Engineer: The target is a Cro/Cl family transcriptional regulator from Pseudomonas, possibly a single domain of it.
Target sequence: MSLGARLKSERLRLGLSQSAVGSIGGIEVNAQGRYESGIRVPRADYLAAVAKAGVDILFVITGERSQNGNADSAKAVEALDSATECLEKAKELIH
Starting nanobody, numbered straight along the chain: QVQLQESGGGLVQAGGSLRLSCAASGSISSILSMGWYRQAPGKEREFVATILRSGIPLYADSVKGRFTISRDNAKNTVYLQMNSLKPEDTAVYYCAVAQFSGRDGDELDYYWGQGTQVTVSS

Here is the predicted structure of the unmutated complex.
């Protein structure tokens, strides 16, 4: 599953419309659809906002579900670090 | 298969309060969320508030601190308490309920009420 598909899956699991989750994330409705279709990659500030609504951002970013407790927090931090490294490597390959 | 009955709209002065109600009936088995959207003339329908099955309430920034959403699970009813109303809150308010489709779980069954008018005079 792509990141956009996992984001859609989390929205549906929570019973949220694109309008609802877009509003919570501080973006326009069309931008939510672009995130879910993979046209655009969600920004970190958007992900932080929708996490407060119960979106499992570890799953959205990595495909791995969060586990409960402090272990879930540690895995989320590791996942963000890993995603950052992948983006940096991708930028190098463009050159 | 799910019927929504809205009530509580009307005309109020700015700064006033209204309480909207929406009762769900019919084939109710697995409601994921119950909430409210609104549509002002000439604008697209926008999210106002929803309450998740977990009990977590979610609000649009424009209504945070003024509106309170709650639900009565025994009655399958959602309420929206609207305080400190502004003329900008004037819209038709729609109740919305999301439920699992029961198929492959790839889509929601989303049900809408007919809408109730809220008018806030200055």
């Amino acid at each position: 599953m792509s990141l956009g598909a996992r984001l859609k899956s989390e929205r549906l699991r929570l019973g949220l419309s694109q309008s609802a989750v877009g509003s919570i994330g501080g973006i326009e409705v069309n931008a939510q659809g672009r995130y879910e279709s993979g046209i655009r990659v969600p920004r970190a500030d958007y992900l932080a906002a929708v996490a407060k609504a119960g979106v499992d951002i570890l799953f959205v970013i990595t495909g791995e579900r969060s586990q409960n407790g402090n272990a879930d927090s540690a895995k989320a931090v590791e996942a963000l670090d890993s995603a950052t490294e992948c983006l940096e490597k991708a930028k190098e390959l463009i050159h | 298969q799910v019927q929504l009955q809205e009530s509580g709209g009307g005309l109020v002065q700015a700064g006033g309060s209204l309480r909207l109600s929406c009762a769900a009936s019919g084939s109710i088995s697995s409601i994921l969320s119950m909430g409210w959207y609104r549509q002002a003339p000439g604008k697209e329908r926008e999210f106002v508030a929803t309450i998740l099955r977990s009990g977590i309430p979610l609000y649009a920034d424009s209504v945070k601190g003024r509106f309170t959403i709650s639900r009565d699970n025994a009655k399958n009813t959602v309420y929206l308490q609207m305080n400190s109303l502004k003329p900008e809150d004037t819209a038709v308010y729609y109740c919305a309920v999301a439920q699992f489709s029961g198929r492959d779980g790839d889509e929601l069954d989303y049900y809408w009420g007919q809408g109730t008018q809220v008018t806030v005079s200055s």
The structures and outcomes here are computed, not measured: the effect of each sequence change is inferred from how a structure prediction model rates the interface.

Engineer: Take Ile56Leu first, in CDR2. What does the isoleucine do, and what happens when it changes?

Analyst: In the starting design, Ile56 makes no lasting contact with the target. With leucine there, the modelled interface improves, so this mutant becomes the parent. Leu56 now packs against target Ala53. The two side chains are equally greasy, so the gain probably comes from leucine's different shape reaching a small nonpolar patch.

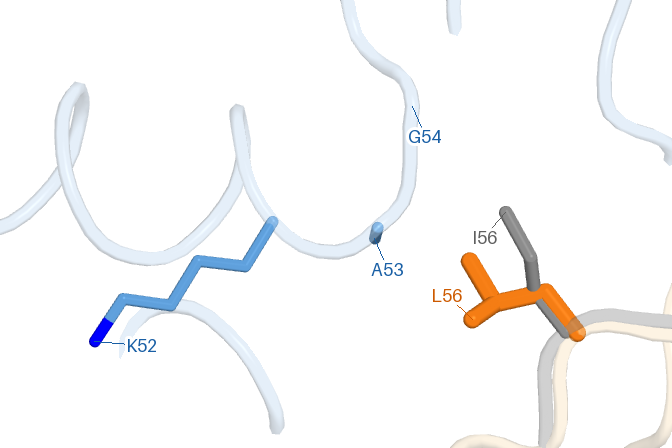
Ile56Leu in close-up, with the old side chain gray, the new one orange and target residues Lys52, Ala53 and Gly54 blue. These views use one predicted model apiece and draw its polar contacts as dashes; some don't hold up in repeat predictions, and the text doesn't count them.

Engineer: Next is Tyr110Phe in CDR3, which removes only a hydroxyl. What was that tyrosine touching?

Analyst: Tyr110 hydrogen-bonds to the backbone of target Gly15 and to target Ser17, and it also packs on Ser17. Predicted affinity is higher without the hydroxyl, and the substitution is carried forward. Phe110 keeps the packing on Ser17 but gives up the hydrogen bonds. A likely reading is that the aromatic ring matters more here than the polar group.

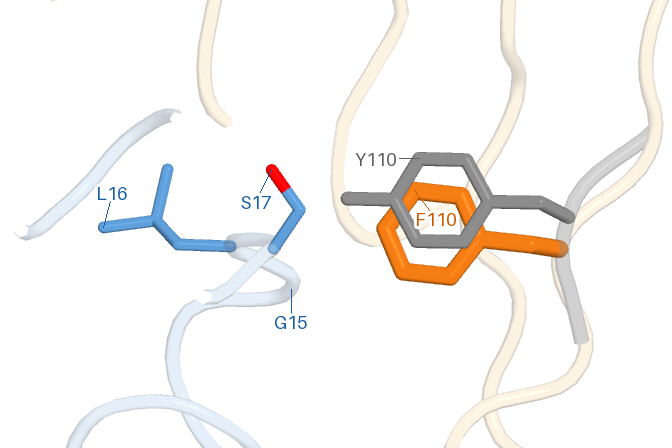
Tyr110Phe in close-up, with target residues Gly15, Leu16 and Ser17.

Engineer: Staying in CDR3, what about Gly105Asp + Leu108Ile?

Analyst: In the parent, Gly105 only grazes target Leu12, while Leu108 packs on target Leu12 and Gly15. The modelled interaction is about as strong as before, so the parent stays. Asp105 touches nothing steadily, and Ile108 keeps Leu12 but loses Gly15. Meanwhile Phe110 picks up target Leu16, which may offset that loss. The two substitutions can't be judged separately.

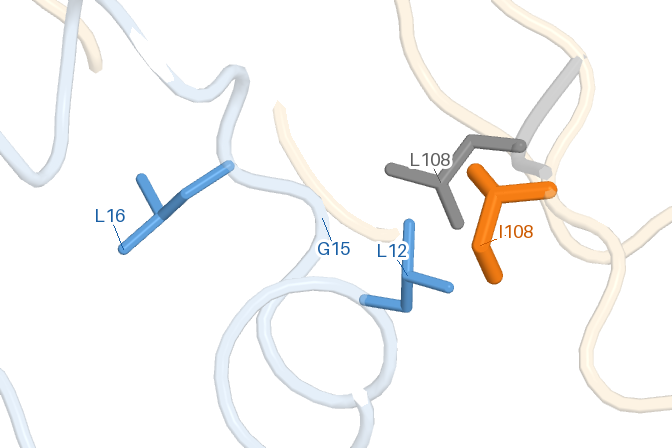
Leu108Ile in close-up, with target residues Leu12, Gly15 and Leu16.

Engineer: Now one substitution in each CDR: Leu32Phe + Leu58Pro + Asp106Ser.

Analyst: All three positions are in use. Leu32, in CDR1, packs on target Gly15. Leu58, in CDR2, packs on target Leu16, Ile24 and Ala53. Asp106, in CDR3, hydrogen-bonds to target Lys8 through its backbone. The combination is expected to hurt badly, and the parent is kept. The model no longer places the nanobody with confidence, so no new contacts can be read. Proline is smaller than leucine and restricts the backbone, which may contribute, but the blame can't be divided among the three.

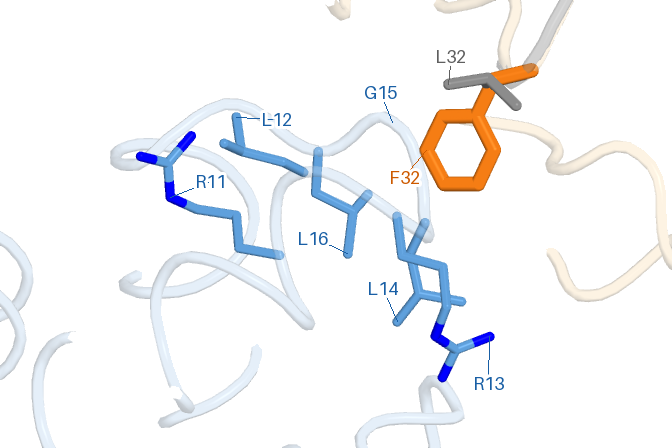
Leu32Phe in close-up, with target residues Arg11, Leu12, Arg13, Leu14, Gly15 and Leu16.

Engineer: Thr50Ile, in CDR2, is a single substitution. Does a greasier residue pay off there?

Analyst: Thr50 has only a marginal contact with target Leu16. Predicted affinity is lower with isoleucine, and the parent stands. Ile50 does pack on Leu16, and Ser33 gains packing on target Gly15, but Leu58 loses its own hold on Leu16. The larger side chain seems to compete for a surface that was already covered.

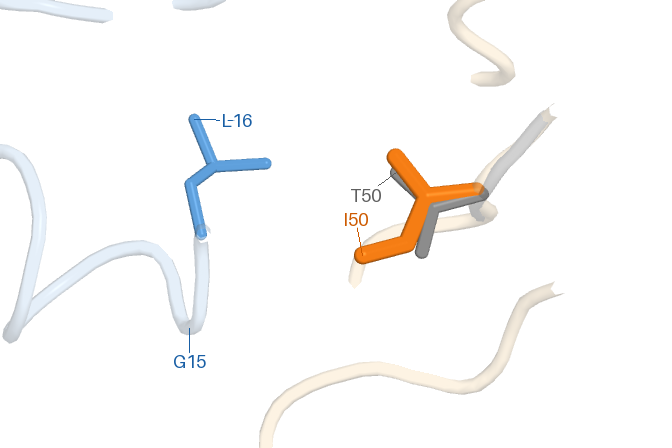
Thr50Ile in close-up, with target residues Gly15 and Leu16.

Engineer: What if position 50 gets smaller instead, in Leu32Ile + Thr50Ala?

Analyst: Leu32 packs on target Gly15, and Thr50 makes that same slight contact with Leu16. The modelled interface deteriorates sharply, so neither substitution is kept. The predicted binding arrangement is too uncertain to show what Ile32 or Ala50 would touch. Leucine and isoleucine are equally nonpolar, so if position 32 is responsible, shape is the likelier issue, but this mutant doesn't isolate it.

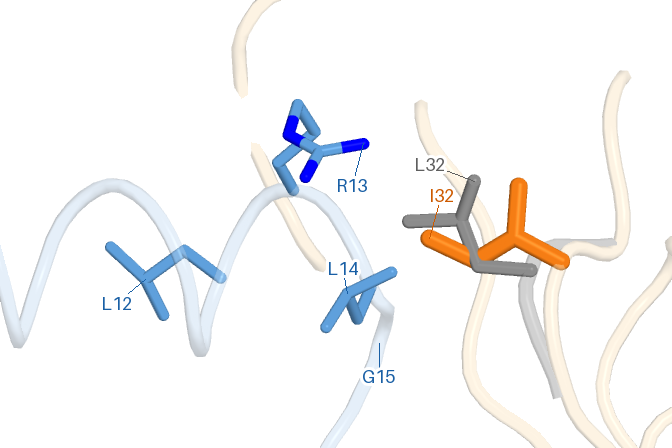
Leu32Ile in close-up, with target residues Leu12, Arg13, Leu14 and Gly15.

Engineer: Then three in CDR3: Ala98Gln + Asp106Ile + Phe110Val.

Analyst: Ala98 packs on target Gly15, Asp106 makes its backbone hydrogen bond to target Lys8, and Phe110 packs on target Ser17. Together the substitutions are expected to hurt a great deal, and the parent is unchanged. There is no trustworthy placement from which to read new contacts. Glutamine is bulkier and more polar than alanine, and valine lacks the aromatic ring, so either could plausibly contribute.

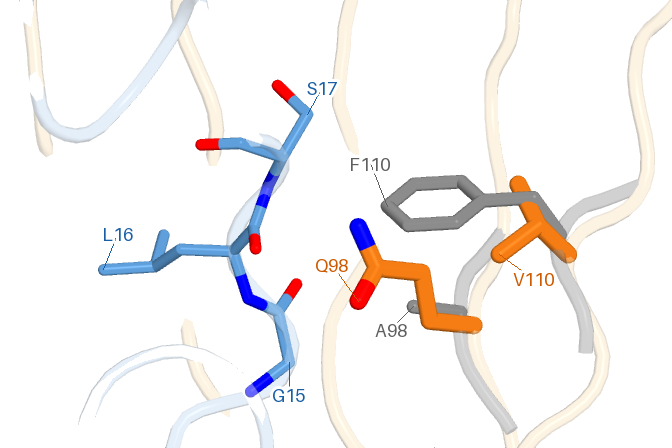
Ala98Gln and Phe110Val in close-up, with target residues Gly15, Leu16 and Ser17.

Engineer: How about Leu58Val + Asp106Glu + Leu108Tyr? The first two look conservative.

Analyst: Leu58 covers target Leu16, Ile24 and Ala53; Asp106 bonds to Lys8 through its backbone; Leu108 packs on Leu12 and Gly15. Despite the modest changes, the modelled interaction gets much weaker, and the parent remains. The model loses its confident pose again. Valine is shorter than leucine and tyrosine is much larger, so a poorer fit is a reasonable guess, with no way to say at which position.

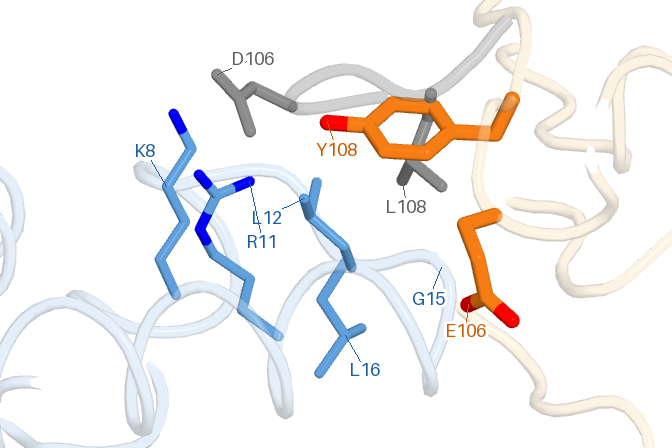
Leu108Tyr and Asp106Glu in close-up, with target residues Lys8, Arg11, Leu12, Gly15 and Leu16.

Engineer: Next, Ser33Asn + Thr50Arg + Leu58Ile, spanning CDR1 and CDR2.

Analyst: The side chain of Ser33 hydrogen-bonds to the backbone of target Gly15, Thr50 lightly touches Leu16, and Leu58 packs on Leu16, Ile24 and Ala53. Predicted affinity is far lower, so nothing carries over. The new contacts can't be resolved. Arginine would put a long, charged group beside greasy Leu16, a likely problem, though the other two substitutions may matter as well.

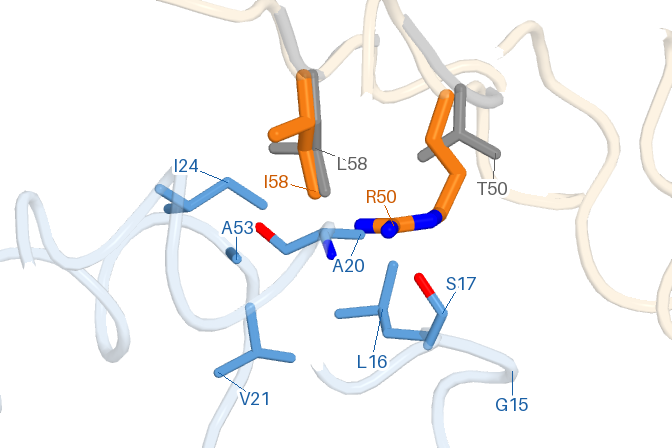
Leu58Ile and Thr50Arg in close-up, with target residues Gly15, Leu16, Ser17, Ala20, Val21, Ile24 and Ala53.

Engineer: Met34Thr + Gly105Pro involves residues that do little at the interface. Does it matter?

Analyst: Met34, in CDR1, has no steady contact with the target, and Gly105, in CDR3, only brushes target Leu12. Even so, the pair is expected to help, and both substitutions join the parent. Thr34 still makes no steady contact and Pro105 still only brushes Leu12, but Phe100 now packs on target Arg13. Proline is stiffer than glycine and may steady the loop, but the contacts don't show which substitution helps.

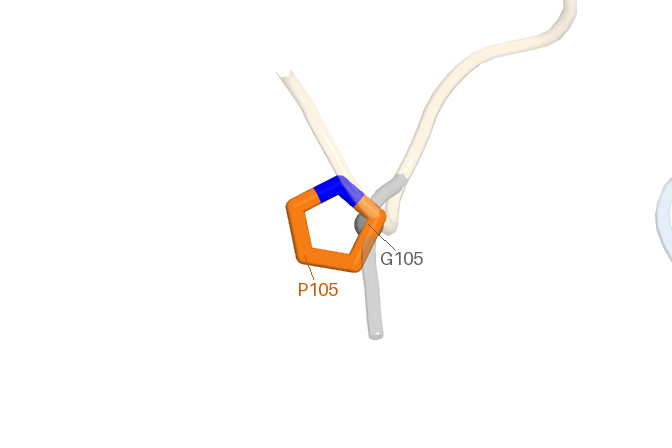
Gly105Pro in close-up, with no target residue near enough to be drawn.

Engineer: Further along CDR3, what do Ser101Asn + Arg103Asp do?

Analyst: Neither old residue holds the target. The modelled interface is essentially unchanged, so the parent stays. Asn101 and Asp103 don't reach the target either, yet the salt bridge between Glu107 and target Lys8 disappears. Since the prediction doesn't suffer, that salt bridge may contribute little.

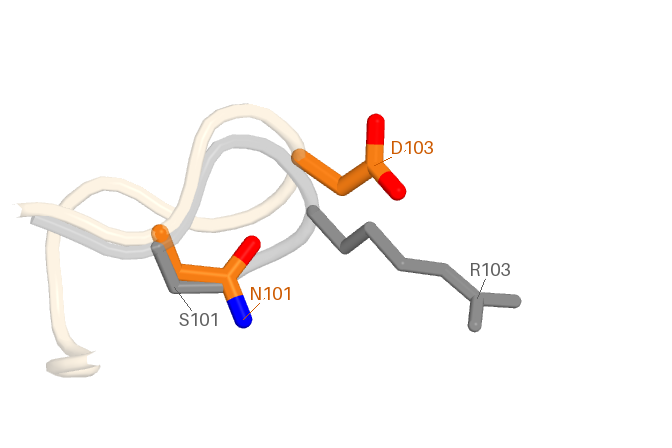
Ser101Asn and Arg103Asp in close-up, with no target residue near enough to be drawn.

Engineer: Back to position 110, now on its own: Phe110Leu.

Analyst: Phe110 packs on target Ser17. With leucine the modelled interaction gets weaker, and phenylalanine is retained. Leu110 has only a faint contact with Ser17, and Phe100 loses its packing on Arg13. Leucine is smaller and not aromatic, so it probably covers this spot less well.

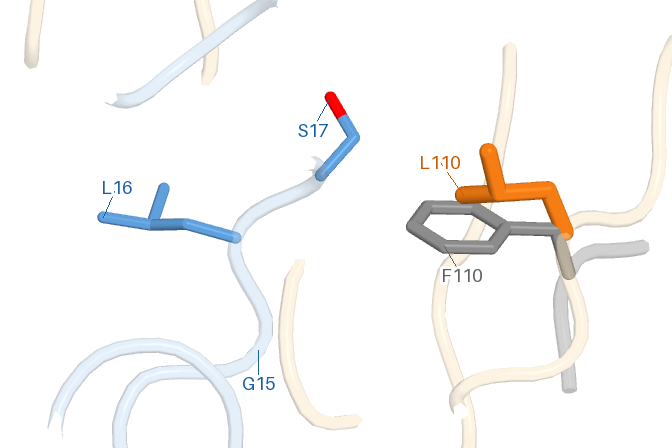
Phe110Leu in close-up, with target residues Gly15, Leu16 and Ser17.

Engineer: And Phe100Leu + Ser101Asn + Arg103Asp?

Analyst: Phe100 packs on target Leu12 and Arg13, while Ser101 and Arg103 contact nothing steadily. Predicted affinity barely moves, so the parent is kept. Leu100 still packs on Leu12 but not on Arg13, residues 101 and 103 remain off the target, and the Glu107–Lys8 salt bridge is absent again. The smaller side chain would explain the lost Arg13 contact, which seems to cost little in this combination.

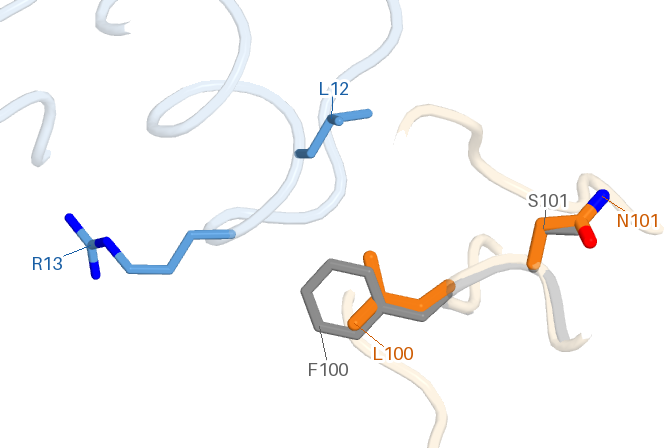
Phe100Leu and Ser101Asn in close-up, with target residues Leu12 and Arg13.

Engineer: Now Leu56Asn + Phe100Leu + Gly102Glu.

Analyst: Leu56 packs on target Ala53, Phe100 on Leu12 and Arg13, and Gly102 has no firm contact. The mutant is expected to hurt severely, and the parent holds. No dependable pose remains to interpret. Phe100Leu was tolerated in the previous mutant, so suspicion falls on the other two. Polar asparagine suits nonpolar Ala53 poorly, but Gly102Glu could equally be at fault.

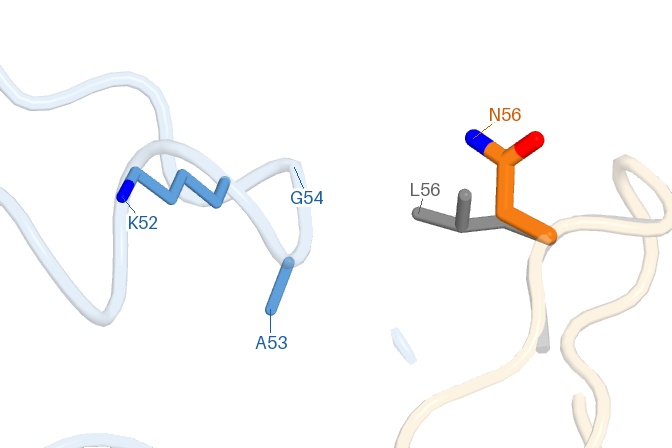
Leu56Asn in close-up, with target residues Lys52, Ala53 and Gly54.

Engineer: What about Phe100Lys + Ser101Asn + Asp109Leu, which puts a positive charge where the phenylalanine was?

Analyst: Phe100 packs on target Leu12 and Arg13; Ser101 and Asp109 have no steady contact. The modelled interface improves, and all three substitutions enter the parent. The contacts don't explain it: Lys100, Asn101 and Leu109 all lack a lasting hold on the target, and the Glu107–Lys8 salt bridge is gone. The gain belongs to the set, not to any one member.

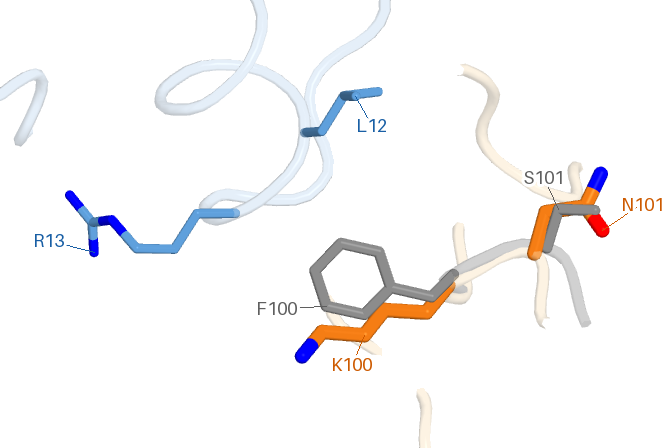
Phe100Lys and Ser101Asn in close-up, with target residues Leu12 and Arg13.

Engineer: From that parent, try Leu32Val + Asp106Gly + Leu108Gly.

Analyst: Leu32 packs on target Gly15, Asp106 keeps its backbone hydrogen bond to Lys8, and Leu108 now packs on Leu12, Gly15 and Leu16. The modelled interaction gets far weaker, and the parent is untouched. The model can't settle on a pose. Glycine at 108 removes a whole greasy side chain, a plausible large loss, though the other substitutions may add to it.

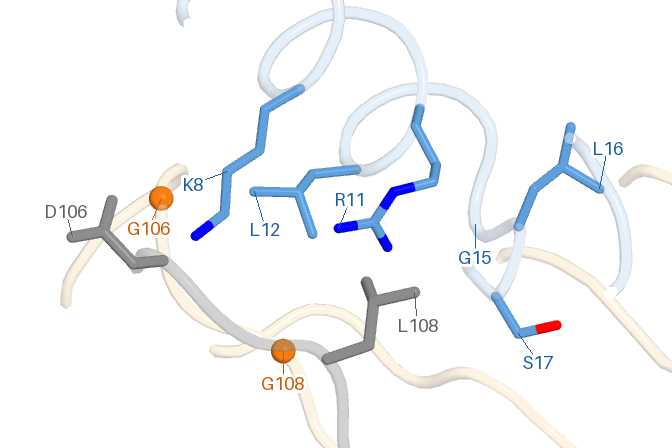
Leu108Gly and Asp106Gly in close-up, with target residues Lys8, Arg11, Leu12, Gly15, Leu16 and Ser17.

Engineer: Ser33Lys + Tyr59Phe?

Analyst: Ser33 uses its side chain to hydrogen-bond to the backbone of target Gly15, and Tyr59, in CDR2, just reaches target Ile24. Predicted affinity falls steeply, so the parent remains. The new contacts are too uncertain to describe. Lysine is much longer than serine and carries a charge, so it may not fit where serine did, but Tyr59Phe isn't cleared.

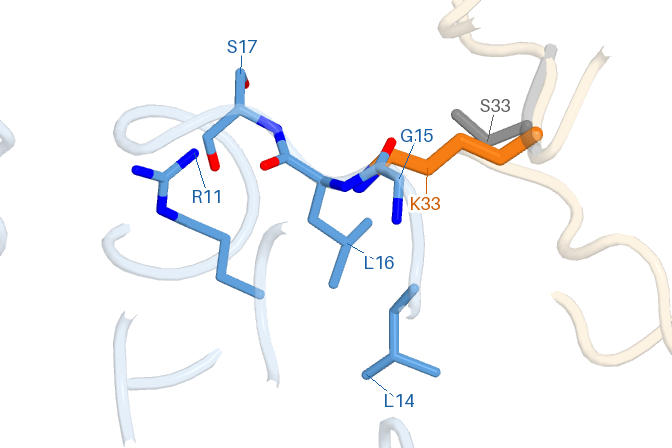
Ser33Lys in close-up, with target residues Arg11, Leu14, Gly15, Leu16 and Ser17.

Engineer: And Ala98Pro + Leu108Asp, with an acidic residue close to the target's arginines?

Analyst: Ala98 packs on target Gly15, and Leu108 on Leu12, Gly15 and Leu16. The pair is expected to hurt greatly, and the parent is unchanged. Here the contacts can be read: Pro98 still packs on Gly15, and Asp108 forms a salt bridge with target Arg11. Ser33 gains packing on Gly15 and Tyr37 on Ser17, but Leu32 loses Gly15 and Phe47 loses Ile24. The new charge pair apparently doesn't make up for the lost greasy packing.

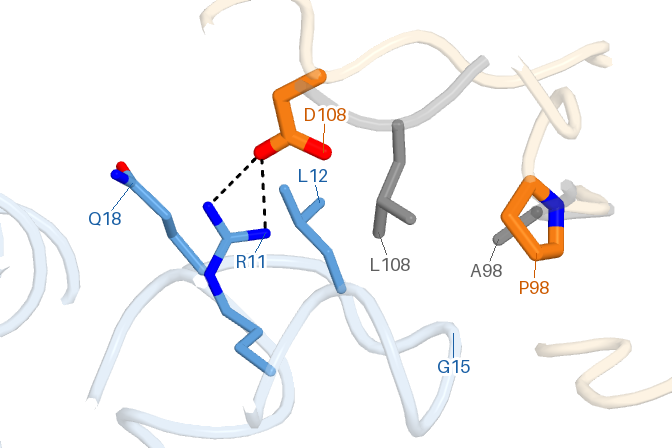
Leu108Asp and Ala98Pro in close-up, with target residues Arg11, Leu12, Gly15 and Gln18.

Engineer: Which design comes out best overall?

Analyst: The parent that gained Phe100Lys + Ser101Asn + Asp109Leu. It also carries Ile56Leu, Tyr110Phe and Met34Thr + Gly105Pro, and its modelled interface is far better than the starting one.
Best design: QVQLQESGGGLVQAGGSLRLSCAASGSISSILSTGWYRQAPGKEREFVATILRSGLPLYADSVKGRFTISRDNAKNTVYLQMNSLKPEDTAVYYCAVAQKNGRDPDELLFYWGQGTQVTVSS

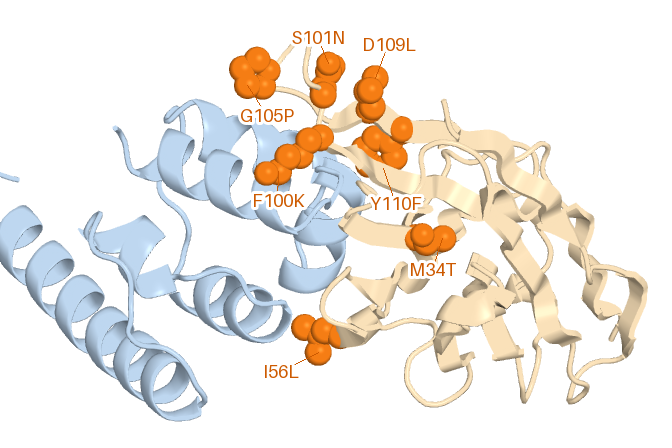
The whole final complex, with the target pale blue, the nanobody pale orange and the side chains that differ from the start shown as orange spheres.

Engineer: So what does this target want from a binder?

Analyst: The predictions favor a snug, mostly nonpolar surface around target Leu12, Gly15, Leu16 and Ser17, extending to Ala20, Ser23, Ile24 and Ala53. Leu32 and Ala98 pack on Gly15, while Ser33 adds a hydrogen bond to its backbone. Leu52, Leu58 and Leu108 cover Leu16, Phe47 packs on Ala20, Ser23 and Ile24, and Leu56 on Ala53.

The clearest lessons come from single substitutions. Position 110 favors phenylalanine over both tyrosine and leucine, position 56 favors leucine over isoleucine, and position 50 favors threonine over isoleucine.

Elsewhere the evidence is mixed. Every mutant that changes Leu32, Ser33, Leu58, Ala98 or Asp106 is predicted to be far worse, but always with other substitutions present, so keeping these residues is caution, not proof. At 108, isoleucine is tolerated alongside Gly105Asp, while tyrosine, glycine and aspartate appear only in mutants that fare much worse.

There is more freedom at 100, 101, 103 and 105, at least in some combinations, and the Glu107–Lys8 salt bridge looks dispensable. What the predictions advise against is trading well-packed leucines for charge, or assuming that an added contact means a better interface: Ile50 and Asp108 both gain one, and both mutants are predicted to be worse.